Target, flagellar protein FliT: MQNNTTEVLTDEDARQMTAYLEDLMSRQIQKLQQYDLDAAMRIAEESQSLSEKITQASILSRPGFEEQRDRIQGLYKELCLTIASQRHEVSDKLGQIRTGLRTLGTYAGK

Starting nanobody (VHH), numbered sequentially along the chain: QVQLVETGGGLVQAGGSLRLSCAASGSTFSIDGMGWFRQAPGKEREFVATIQKSPRFTYYADSVKGRFTISRDNGKNMVYLQMHSLKPEDTAIYYCAAAKGMLSSDPDSVDYWGQGTQVTVSS

This is the structural model for those sequences.
């Protein structure tokens, strides 16, 4: 017999998996906005594990899952924008600190 | 209103095993995800394992993966944590957790906490 065992998830299970991923991504964004990077990274490990399972089961390409796919794509874009915004904000503050202390560097010489 | 009661904690030597149980009572039809967190003295409460209403959806902290197994009996509103190969660093108060929605490694996902059961692993 050549048949392999396949993992076939019901639509109800698939809806639960997508809702779970949406919740995790929303929490990741929230933790990043609070600058709680340790919490954001721990949740990211969980969301990565779930995303791998969702990809392996082709859940986001199922008929009837277009709305879930769109929401998850929107959350991914929001996550990326949140990361980029915080890197820019931190870079600006570090630049302001360096600029404010520049005179001390000239007194110390070269 | 949901109440969670843990049992099965105790003293065990390193390398030993324990099985924790958690019974949920009250408005249990509102419970979706369940799981376990733990807190060692002087440390923040940390995630151990979660299991969703569909019990094939489990997730474990890296520190316990391969040693601990979470399971649930939805008919009895029970969640279990089978612990093997216990280490002194597993010493903590273990809290049962439940949520109206998905329970994740984020403690803010928890709607209901148990009172905790002490697990002590001696070297």
């Amino acid at each position: 017999m050549q048949n392999n065992t396949t993992e076939v998830l019901t639509d109800e299970d698939a809806r639960q998996m997508t809702a779970y991923l949406e919740d995790l991504m929303s929490r990741q964004i929230q933790k990043l906005q609070q600058y709680d990077l340790d919490a954001a990274m721990r949740i990211a490990e969980e969301s990565q594990s779930l995303s791998e399972k969702i990809t392996q089961a082709s859940i986001l390409s199922r008929p009837g899952f277009e709305e879930q796919r769109d929401r998850i794509q929107g959350l991914y874009k929001e996550l990326c924008l949140t990361i980029a915004s915080q890197r820019h904000e931190v870079s600006d503050k570090l630049g302001q600190i360096r600029t404010g202390l520049r005179t001390l560097g000239t007194y110390a010489g070269k | 209103q949901v109440q969670l009661v843990e049992t099965g904690g105790g003293l065990v030597q390193a390398g030993g095993s324990l099985r924790l149980s958690c019974a949920a009572s009250g408005s249990t039809f509102s419970i979706d995800g369940m799981g376990w967190f733990r807190q060692a003295p002087g440390k923040e409460r940390e995630f151990v394992a979660t299991i969703q209403k569909s019990p094939r959806f489990t997730y474990y902290a890296d520190s316990v993966k391969g040693r601990f197994t979470i399971s649930r009996d939805n008919g009895k509103n029970m969640v279990y944590l089978q612990m093997h190969s216990l280490k002194p660093e597993d010493t903590a108060i273990y809290y049962c957790a439940a949520a109206k929605g998905m329970l994740s490694s984020d403690p803010d996902s928890v709607d209901y906490w148990g009172q905790g059961t002490q697990v002590t692993v001696s070297s």

All structures and outcomes here come from computed predictions of the interface, and none from measurement.

## Step 1: D106A+S109G

Both changes are in the binder's CDR3. D106 forms salt bridges with target R27 and K31 and rests against R27 and I43, while binder S109 only grazes R27. The predicted verdict on D106A+S109G is a large loss.

The variant has no reliable placement on FliT, so there are no new contacts to read. Losing a carboxylate that pairs with two basic residues is the likeliest cause, though glycine may also loosen the loop, and this step cannot separate the two. The starting design remains the parent, the design on which the next change is made.

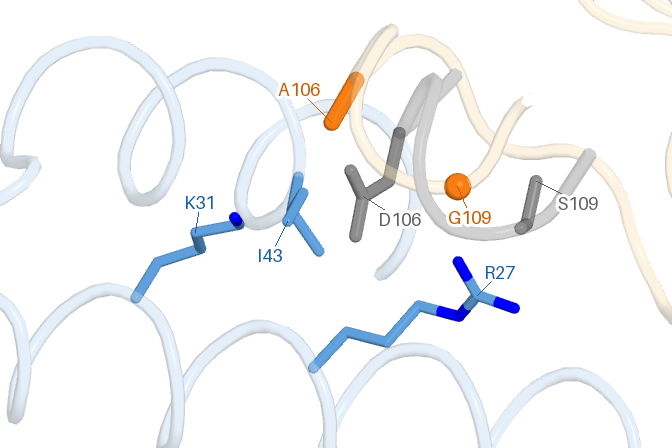
D106A+S109G beside target R27, K31 and I43, with old side chains in gray, new ones in orange and target residues in blue. Dashes in these pictures mark polar contacts in a single prediction; the text goes by what most predictions agree on, which may be fewer bonds.

## Step 2: S104D

Binder S104, in CDR3, makes only glancing contact with target L24, R27 and E46. With S104D, predicted binding worsens.

The aspartate lies against target L24 and R27 and forms a salt bridge with R27, but it also sits close to the target's acidic D23 and E46. Binder M102 loses its contact with target Q16. Repulsion from the neighboring acids probably outweighs the new ion pair, so a charge has to be judged against everything around it. The parent is unchanged.

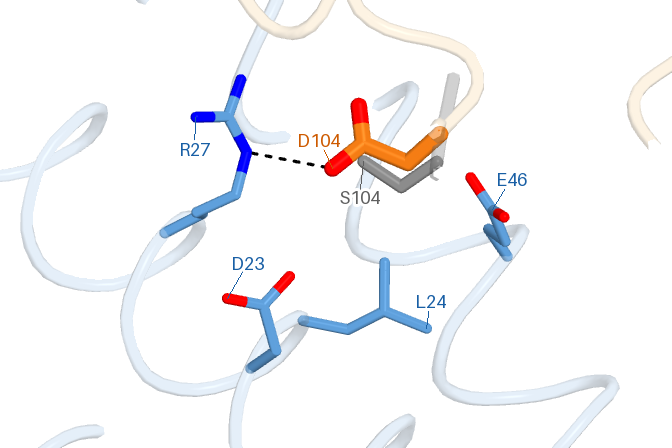
S104D with target D23, L24, R27 and E46.

## Step 3: L103Y+S104T

This step enlarges two adjacent CDR3 residues. L103 brushes target Y20 and E46, and S104 brushes target L24, R27 and E46. The L103Y+S104T variant is predicted to bind FliT less well than the parent.

Y103 engages the target no more than leucine does, while T104 settles against target L24. In CDR2, P55 gains contact with target D13 and Q16, but D13 loses its hydrogen bond from binder S54, its salt bridge with R56 and its packing with F57. Extra bulk in CDR3 may disturb how the neighboring loop sits, though neither change can be singled out. Neither is kept.

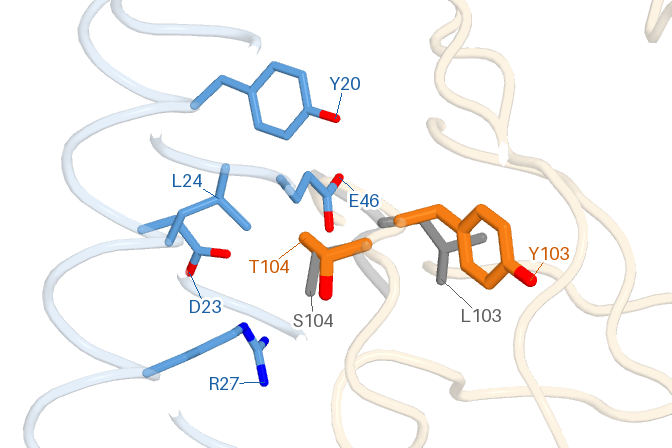
L103Y+S104T with target Y20, D23, L24, R27 and E46.

## Step 4: M102F

M102, in CDR3, lies across target Q16, A19 and Y20 on the face of a helix. For M102F, the computed verdict is a gain.

The phenylalanine covers target A19, Y20 and D23, and binder Q52 gains a hydrogen bond to Y20. A rigid, nonpolar ring plausibly fits the surface beside the small A19 and aromatic Y20 better than a flexible methionine does. M102F is carried forward in the new parent.

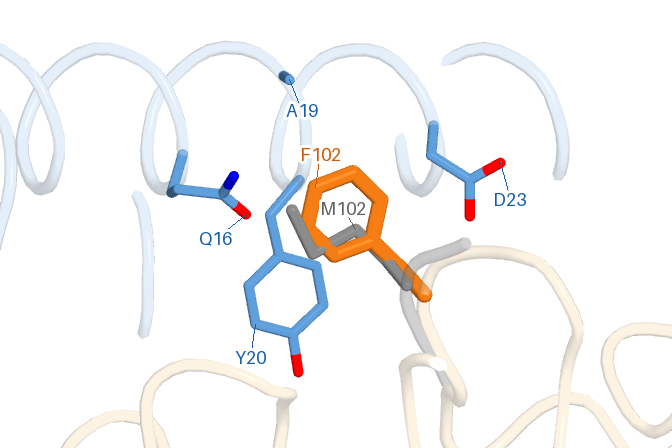
M102F with target Q16, A19, Y20 and D23.

## Step 5: Y59G

In the parent, Y59 of CDR2 leans on target E46 and S49 and donates a hydrogen bond to the E46 backbone. When Y59G removes the side chain, modelled binding worsens sharply.

G59 makes no lasting contact with FliT. Nearby, binder R56 loses its salt bridge with target D13, and binder F57 no longer packs against that residue. The tyrosine therefore seems both to grip the target and to help position the rest of CDR2, and glycine's flexibility may add to the cost. The parent keeps Y59.

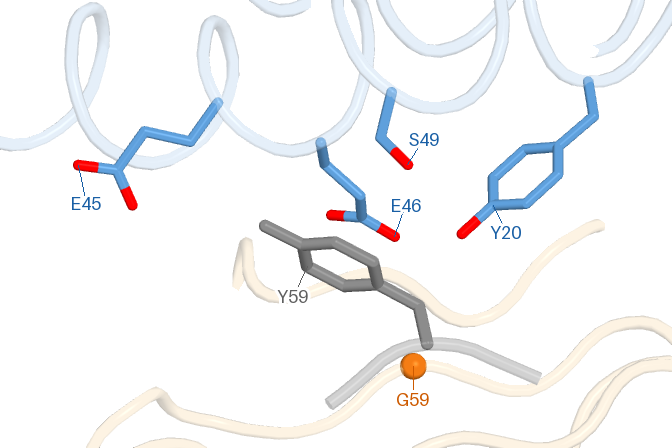
Y59G with target Y20, E45, E46 and S49.

## Step 6: L103G+D106N

In CDR3, L103 lightly touches target Y20 and E46, while D106 pairs with target R27 and K31 and contacts I43. Against FliT, the L103G+D106N variant is a far worse predicted binder than the parent.

No dependable bound structure emerges. Asparagine has nearly the shape of aspartate but no charge, so this result, like step 1, suggests that the salt bridges matter. Both steps also put a glycine into CDR3, however, so neither isolates position 106. The pair is dropped.

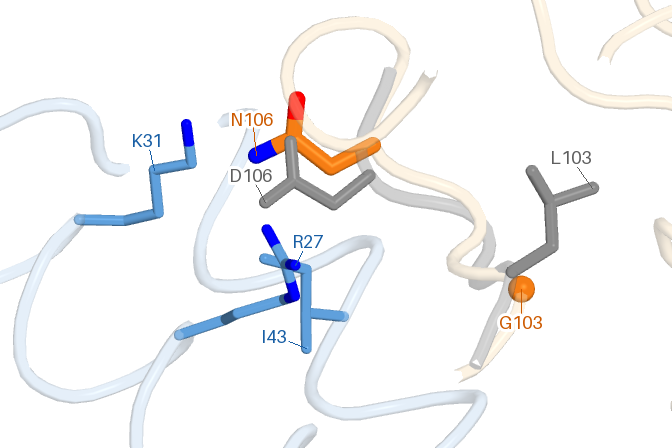
L103G+D106N, with the variant laid onto the parent's pose, near target R27, K31 and I43.

## Step 7: S54N

Binder S54, in CDR2, forms a hydrogen bond with target D13. The predicted verdict on S54N is neutral.

Asparagine keeps the bond to target D13 and adds one to Q16. The extra bond brings no clear benefit, perhaps because polar groups on a surface must give up bonds to water in order to pair with each other. The parent retains serine.

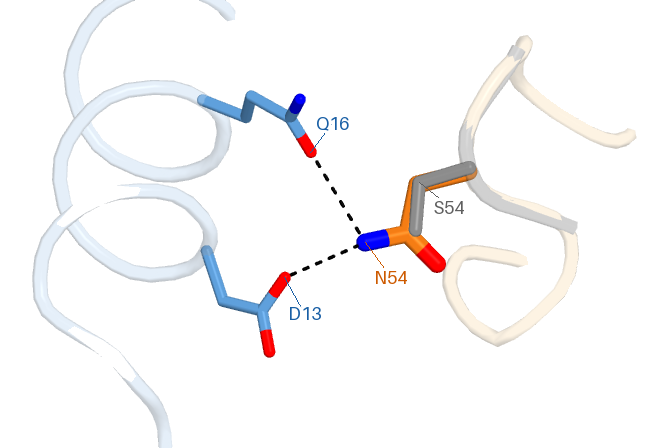
S54N with target D13 and Q16.

## Step 8: S105R

S105, in CDR3, holds target E46 through both a backbone and a side-chain hydrogen bond. The expected consequence of S105R is much weaker binding.

The variant cannot be placed on the target with confidence. Although arginine could in principle pair with a glutamate, it is far longer than serine. It probably does not fit where the loop comes close enough to E46 for a backbone hydrogen bond. The change is not kept.

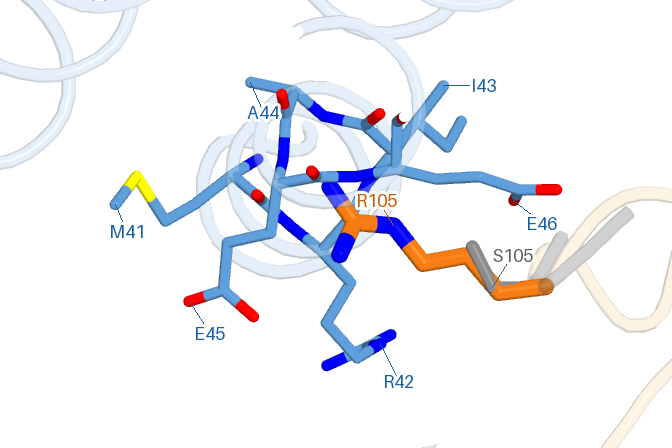
S105R, with the variant laid onto the parent's pose, beside target residues M41 through E46.

## Step 9: S105A

This change removes only the hydroxyl of binder S105, the group that makes its side-chain hydrogen bond to target E46. The S105A variant is computed to be a worse binder of FliT than the parent.

A105 keeps the backbone hydrogen bond alone, and binder D106 stops packing against target R27. Binder D62, in the framework, is no longer close to the like-charged target E45, but any relief from that does not make up the difference. The hydroxyl appears to contribute to the hold on E46, and S105 stays.

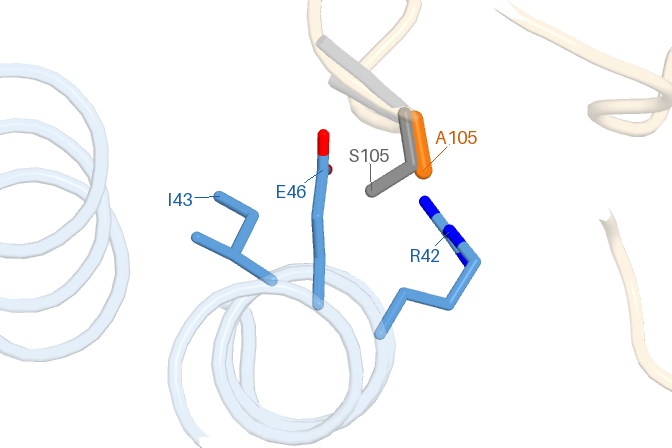
S105A with target R42, I43 and E46.

## Step 10: F102Y

Binder F102 rests on target A19, Y20 and D23, and tyrosine adds a hydroxyl to the tip of its ring. For F102Y, the modelled verdict is a loss.

Y102 keeps those contacts and adds a hydrogen bond to the backbone of target Q16, so the contacts alone do not explain the result. One possibility is that stripping water from the hydroxyl costs more than the bond returns. The parent keeps phenylalanine.

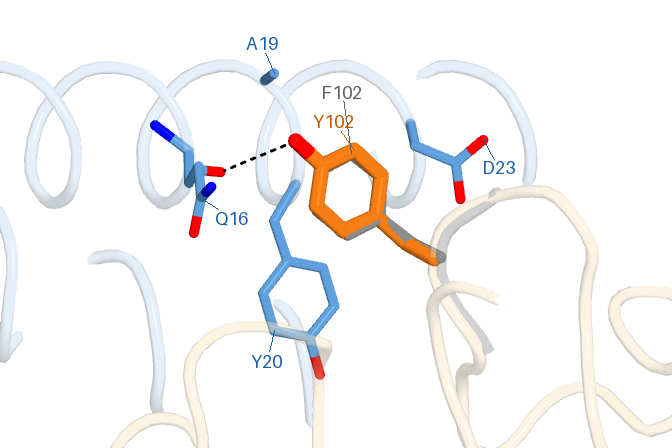
F102Y with target Q16, A19, Y20 and D23.

## Step 11: Y59N+F102H

Two aromatic binder residues change together. Y59 contacts target E46 and S49 and bonds to the E46 backbone, while F102 covers target A19, Y20 and D23. With Y59N+F102H, predicted binding falls steeply.

N59 makes a hydrogen bond to target E46 but lacks the tyrosine's packing. H102 stays on target A19 and Y20 and loses D23. The loss cannot be divided between the changes, but it fits the earlier hints that position 59 needs its ring and position 102 prefers a nonpolar one. Neither change is carried forward.

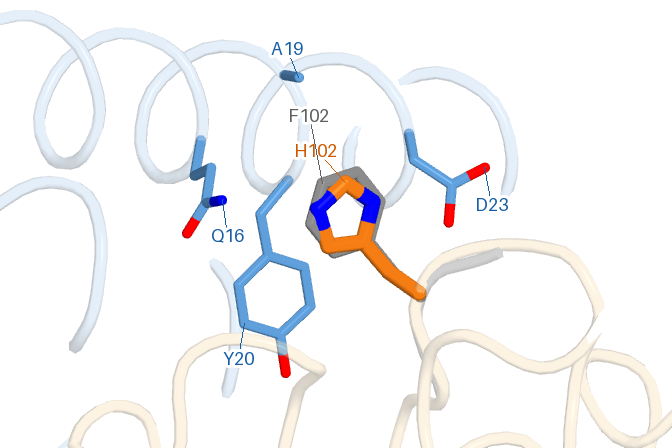
F102H with target Q16, A19, Y20 and D23.

## Step 12: F57W+Y59R

In CDR2, F57 sits against target D13, Q16 and M17, and Y59 against target E46 and S49. The F57W+Y59R variant is expected to bind the target far less well than the parent.

The nanobody shifts on FliT. W57 now lies on target L50 and K53, and R59 packs against target E46 and forms a salt bridge with it. Binder D32 gains a hydrogen bond to target Y20 while binder Q52 loses its own, F102 trades target A19 for L24, and D106 loses its packing on target R27. The new side chains probably cannot be accommodated in the original arrangement, and the added salt bridge does not compensate. Either change could be responsible, and both are dropped.

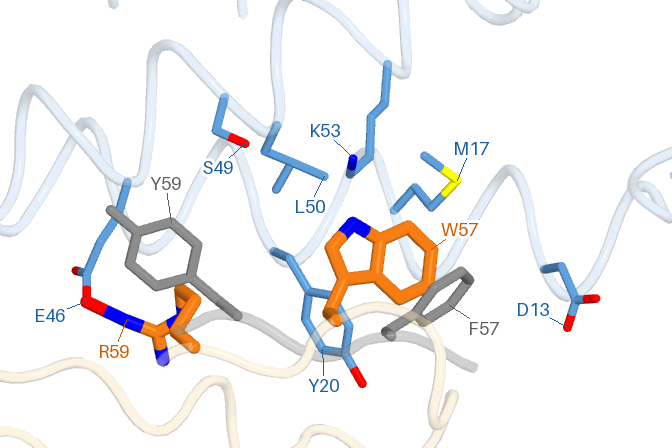
F57W+Y59R with target D13, M17, Y20, E46, S49, L50 and K53.

## Step 13: S105T

Threonine adds a methyl group to binder S105 while keeping the hydroxyl that bonds to target E46. The computed verdict on S105T is a loss.

T105 preserves the backbone and side-chain hydrogen bonds and also packs against E46. As with alanine, binder D106 loses its packing on target R27, and binder D62 is no longer near target E45. The branched side chain may nudge the loop out of its preferred position. Together, the arginine, alanine and threonine variants suggest that this site needs both a hydroxyl and minimal bulk. Serine remains in the parent.

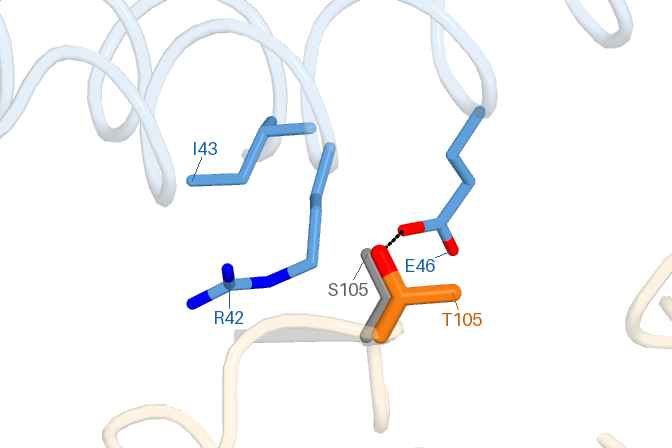
S105T with target R42, I43 and E46.

## Step 14: D32N+F57L

D32, in CDR1, has no persistent contact with FliT, while F57, in CDR2, touches target D13, Q16 and M17. With D32N+F57L, modelled binding improves.

L57 nestles against target M17 and Y20, and N32 just reaches target Q16. Binder P55 gains packing on target D13 and M17, and binder T58 gains a backbone hydrogen bond to target K53, although the salt bridge between binder R56 and target D13 is lost. The smaller leucine may let CDR2 settle onto the hydrophobic M17 and Y20 patch. Removing a negative charge at position 32 may also help near a helix that carries acidic residues, so the credit belongs to the pair. Both changes join M102F in the new parent.

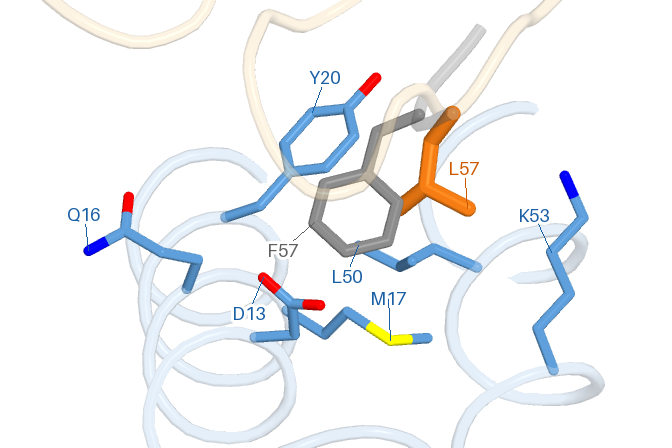
F57L with target D13, Q16, M17, Y20, L50 and K53.

## Step 15: S54R+D108Y

S54, in CDR2, bonds to target D13, and D108, in CDR3, forms a salt bridge with target K31. Toward FliT, the S54R+D108Y variant is a weaker predicted binder than the parent.

Neither R54 nor Y108 finds a stable partner on the target, so arginine does not turn the hydrogen bond with D13 into a salt bridge. Giving up these polar interactions with nothing in return is the likely cause, though their shares are unknown. The parent stands.

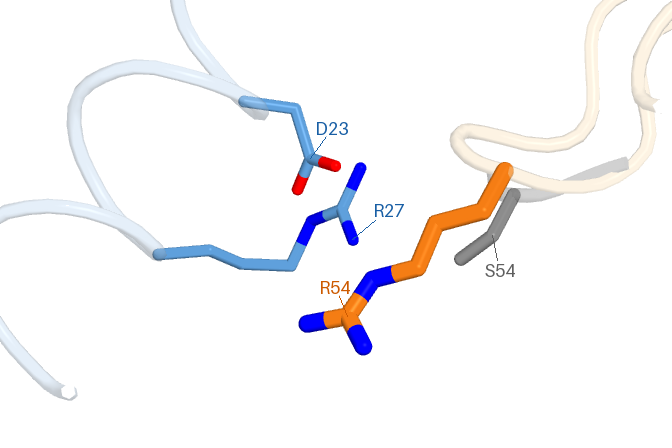
S54R, with the parent laid onto the variant's pose, shown with target D23 and R27.

## Step 16: Q52N+A99S

Q52, in CDR2, packs against target Y20 and forms a hydrogen bond with it, while A99, in CDR3, has no regular contact with the target. The predicted verdict on Q52N+A99S is neutral.

The shorter N52 only skims target Y20, and S99 stays out of the interface. Binder P55 moves from target D13 to Q16 and Y20, and binder F102 picks up target D23. The hydrogen bonds from binder S54 to target D13 and from binder T58 to target K53 disappear. The added packing seems roughly to offset the lost bonds, and the changes are not adopted.

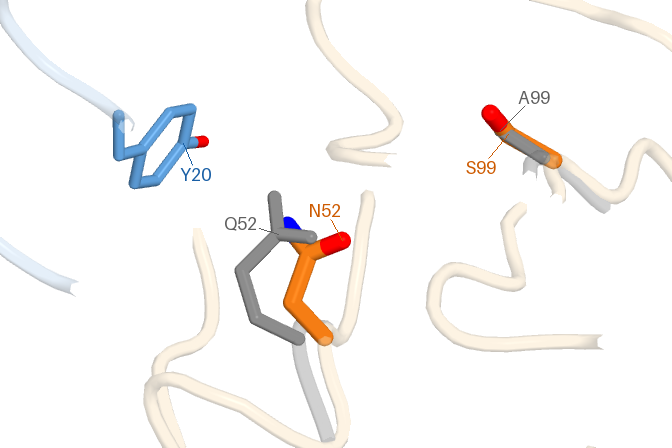
Q52N+A99S with target Y20.

## The final design and what FliT favors

The best design is the parent from step 14, which carries D32N+F57L+M102F. It is predicted to bind far better than the starting nanobody, and its interface is modelled with confidence.

Final sequence: QVQLVETGGGLVQAGGSLRLSCAASGSTFSINGMGWFRQAPGKEREFVATIQKSPRLTYYADSVKGRFTISRDNGKNMVYLQMHSLKPEDTAIYYCAAAKGFLSSDPDSVDYWGQGTQVTVSS

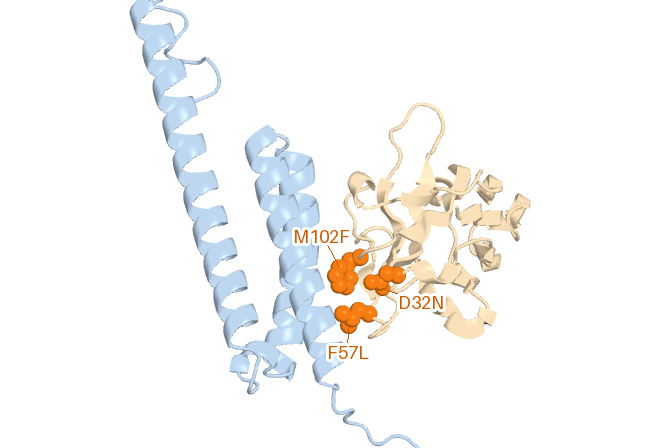
The whole final complex, with FliT in pale blue, the nanobody in pale orange and the side chains of D32N+F57L+M102F as orange spheres.

The predictions favor a binder that meets FliT's helices with CDR2 and CDR3. Around target M17, A19 and Y20, they favor closely fitting nonpolar side chains. Phenylalanine does better than methionine or tyrosine at binder position 102, and leucine at 57 is favored when paired with asparagine at 32.

Target E46 is best served by binder Y59, with its ring and hydroxyl, and by S105, for which even alanine and threonine are poorer substitutes. The basic patch of target R27 and K31 appears to want acidic residues at binder positions 106 and 108, although that evidence comes only from paired changes. Binder positions 52 and 54 are more forgiving, and each accepts asparagine in the variants tried.

The predictions argue against bulk at binder position 105, an acid at 104 near target D23 and E46, and replacing Y59 or D106. They also discourage adding a hydrogen bond or salt bridge for its own sake, since on this surface a new polar contact often brings no predicted gain.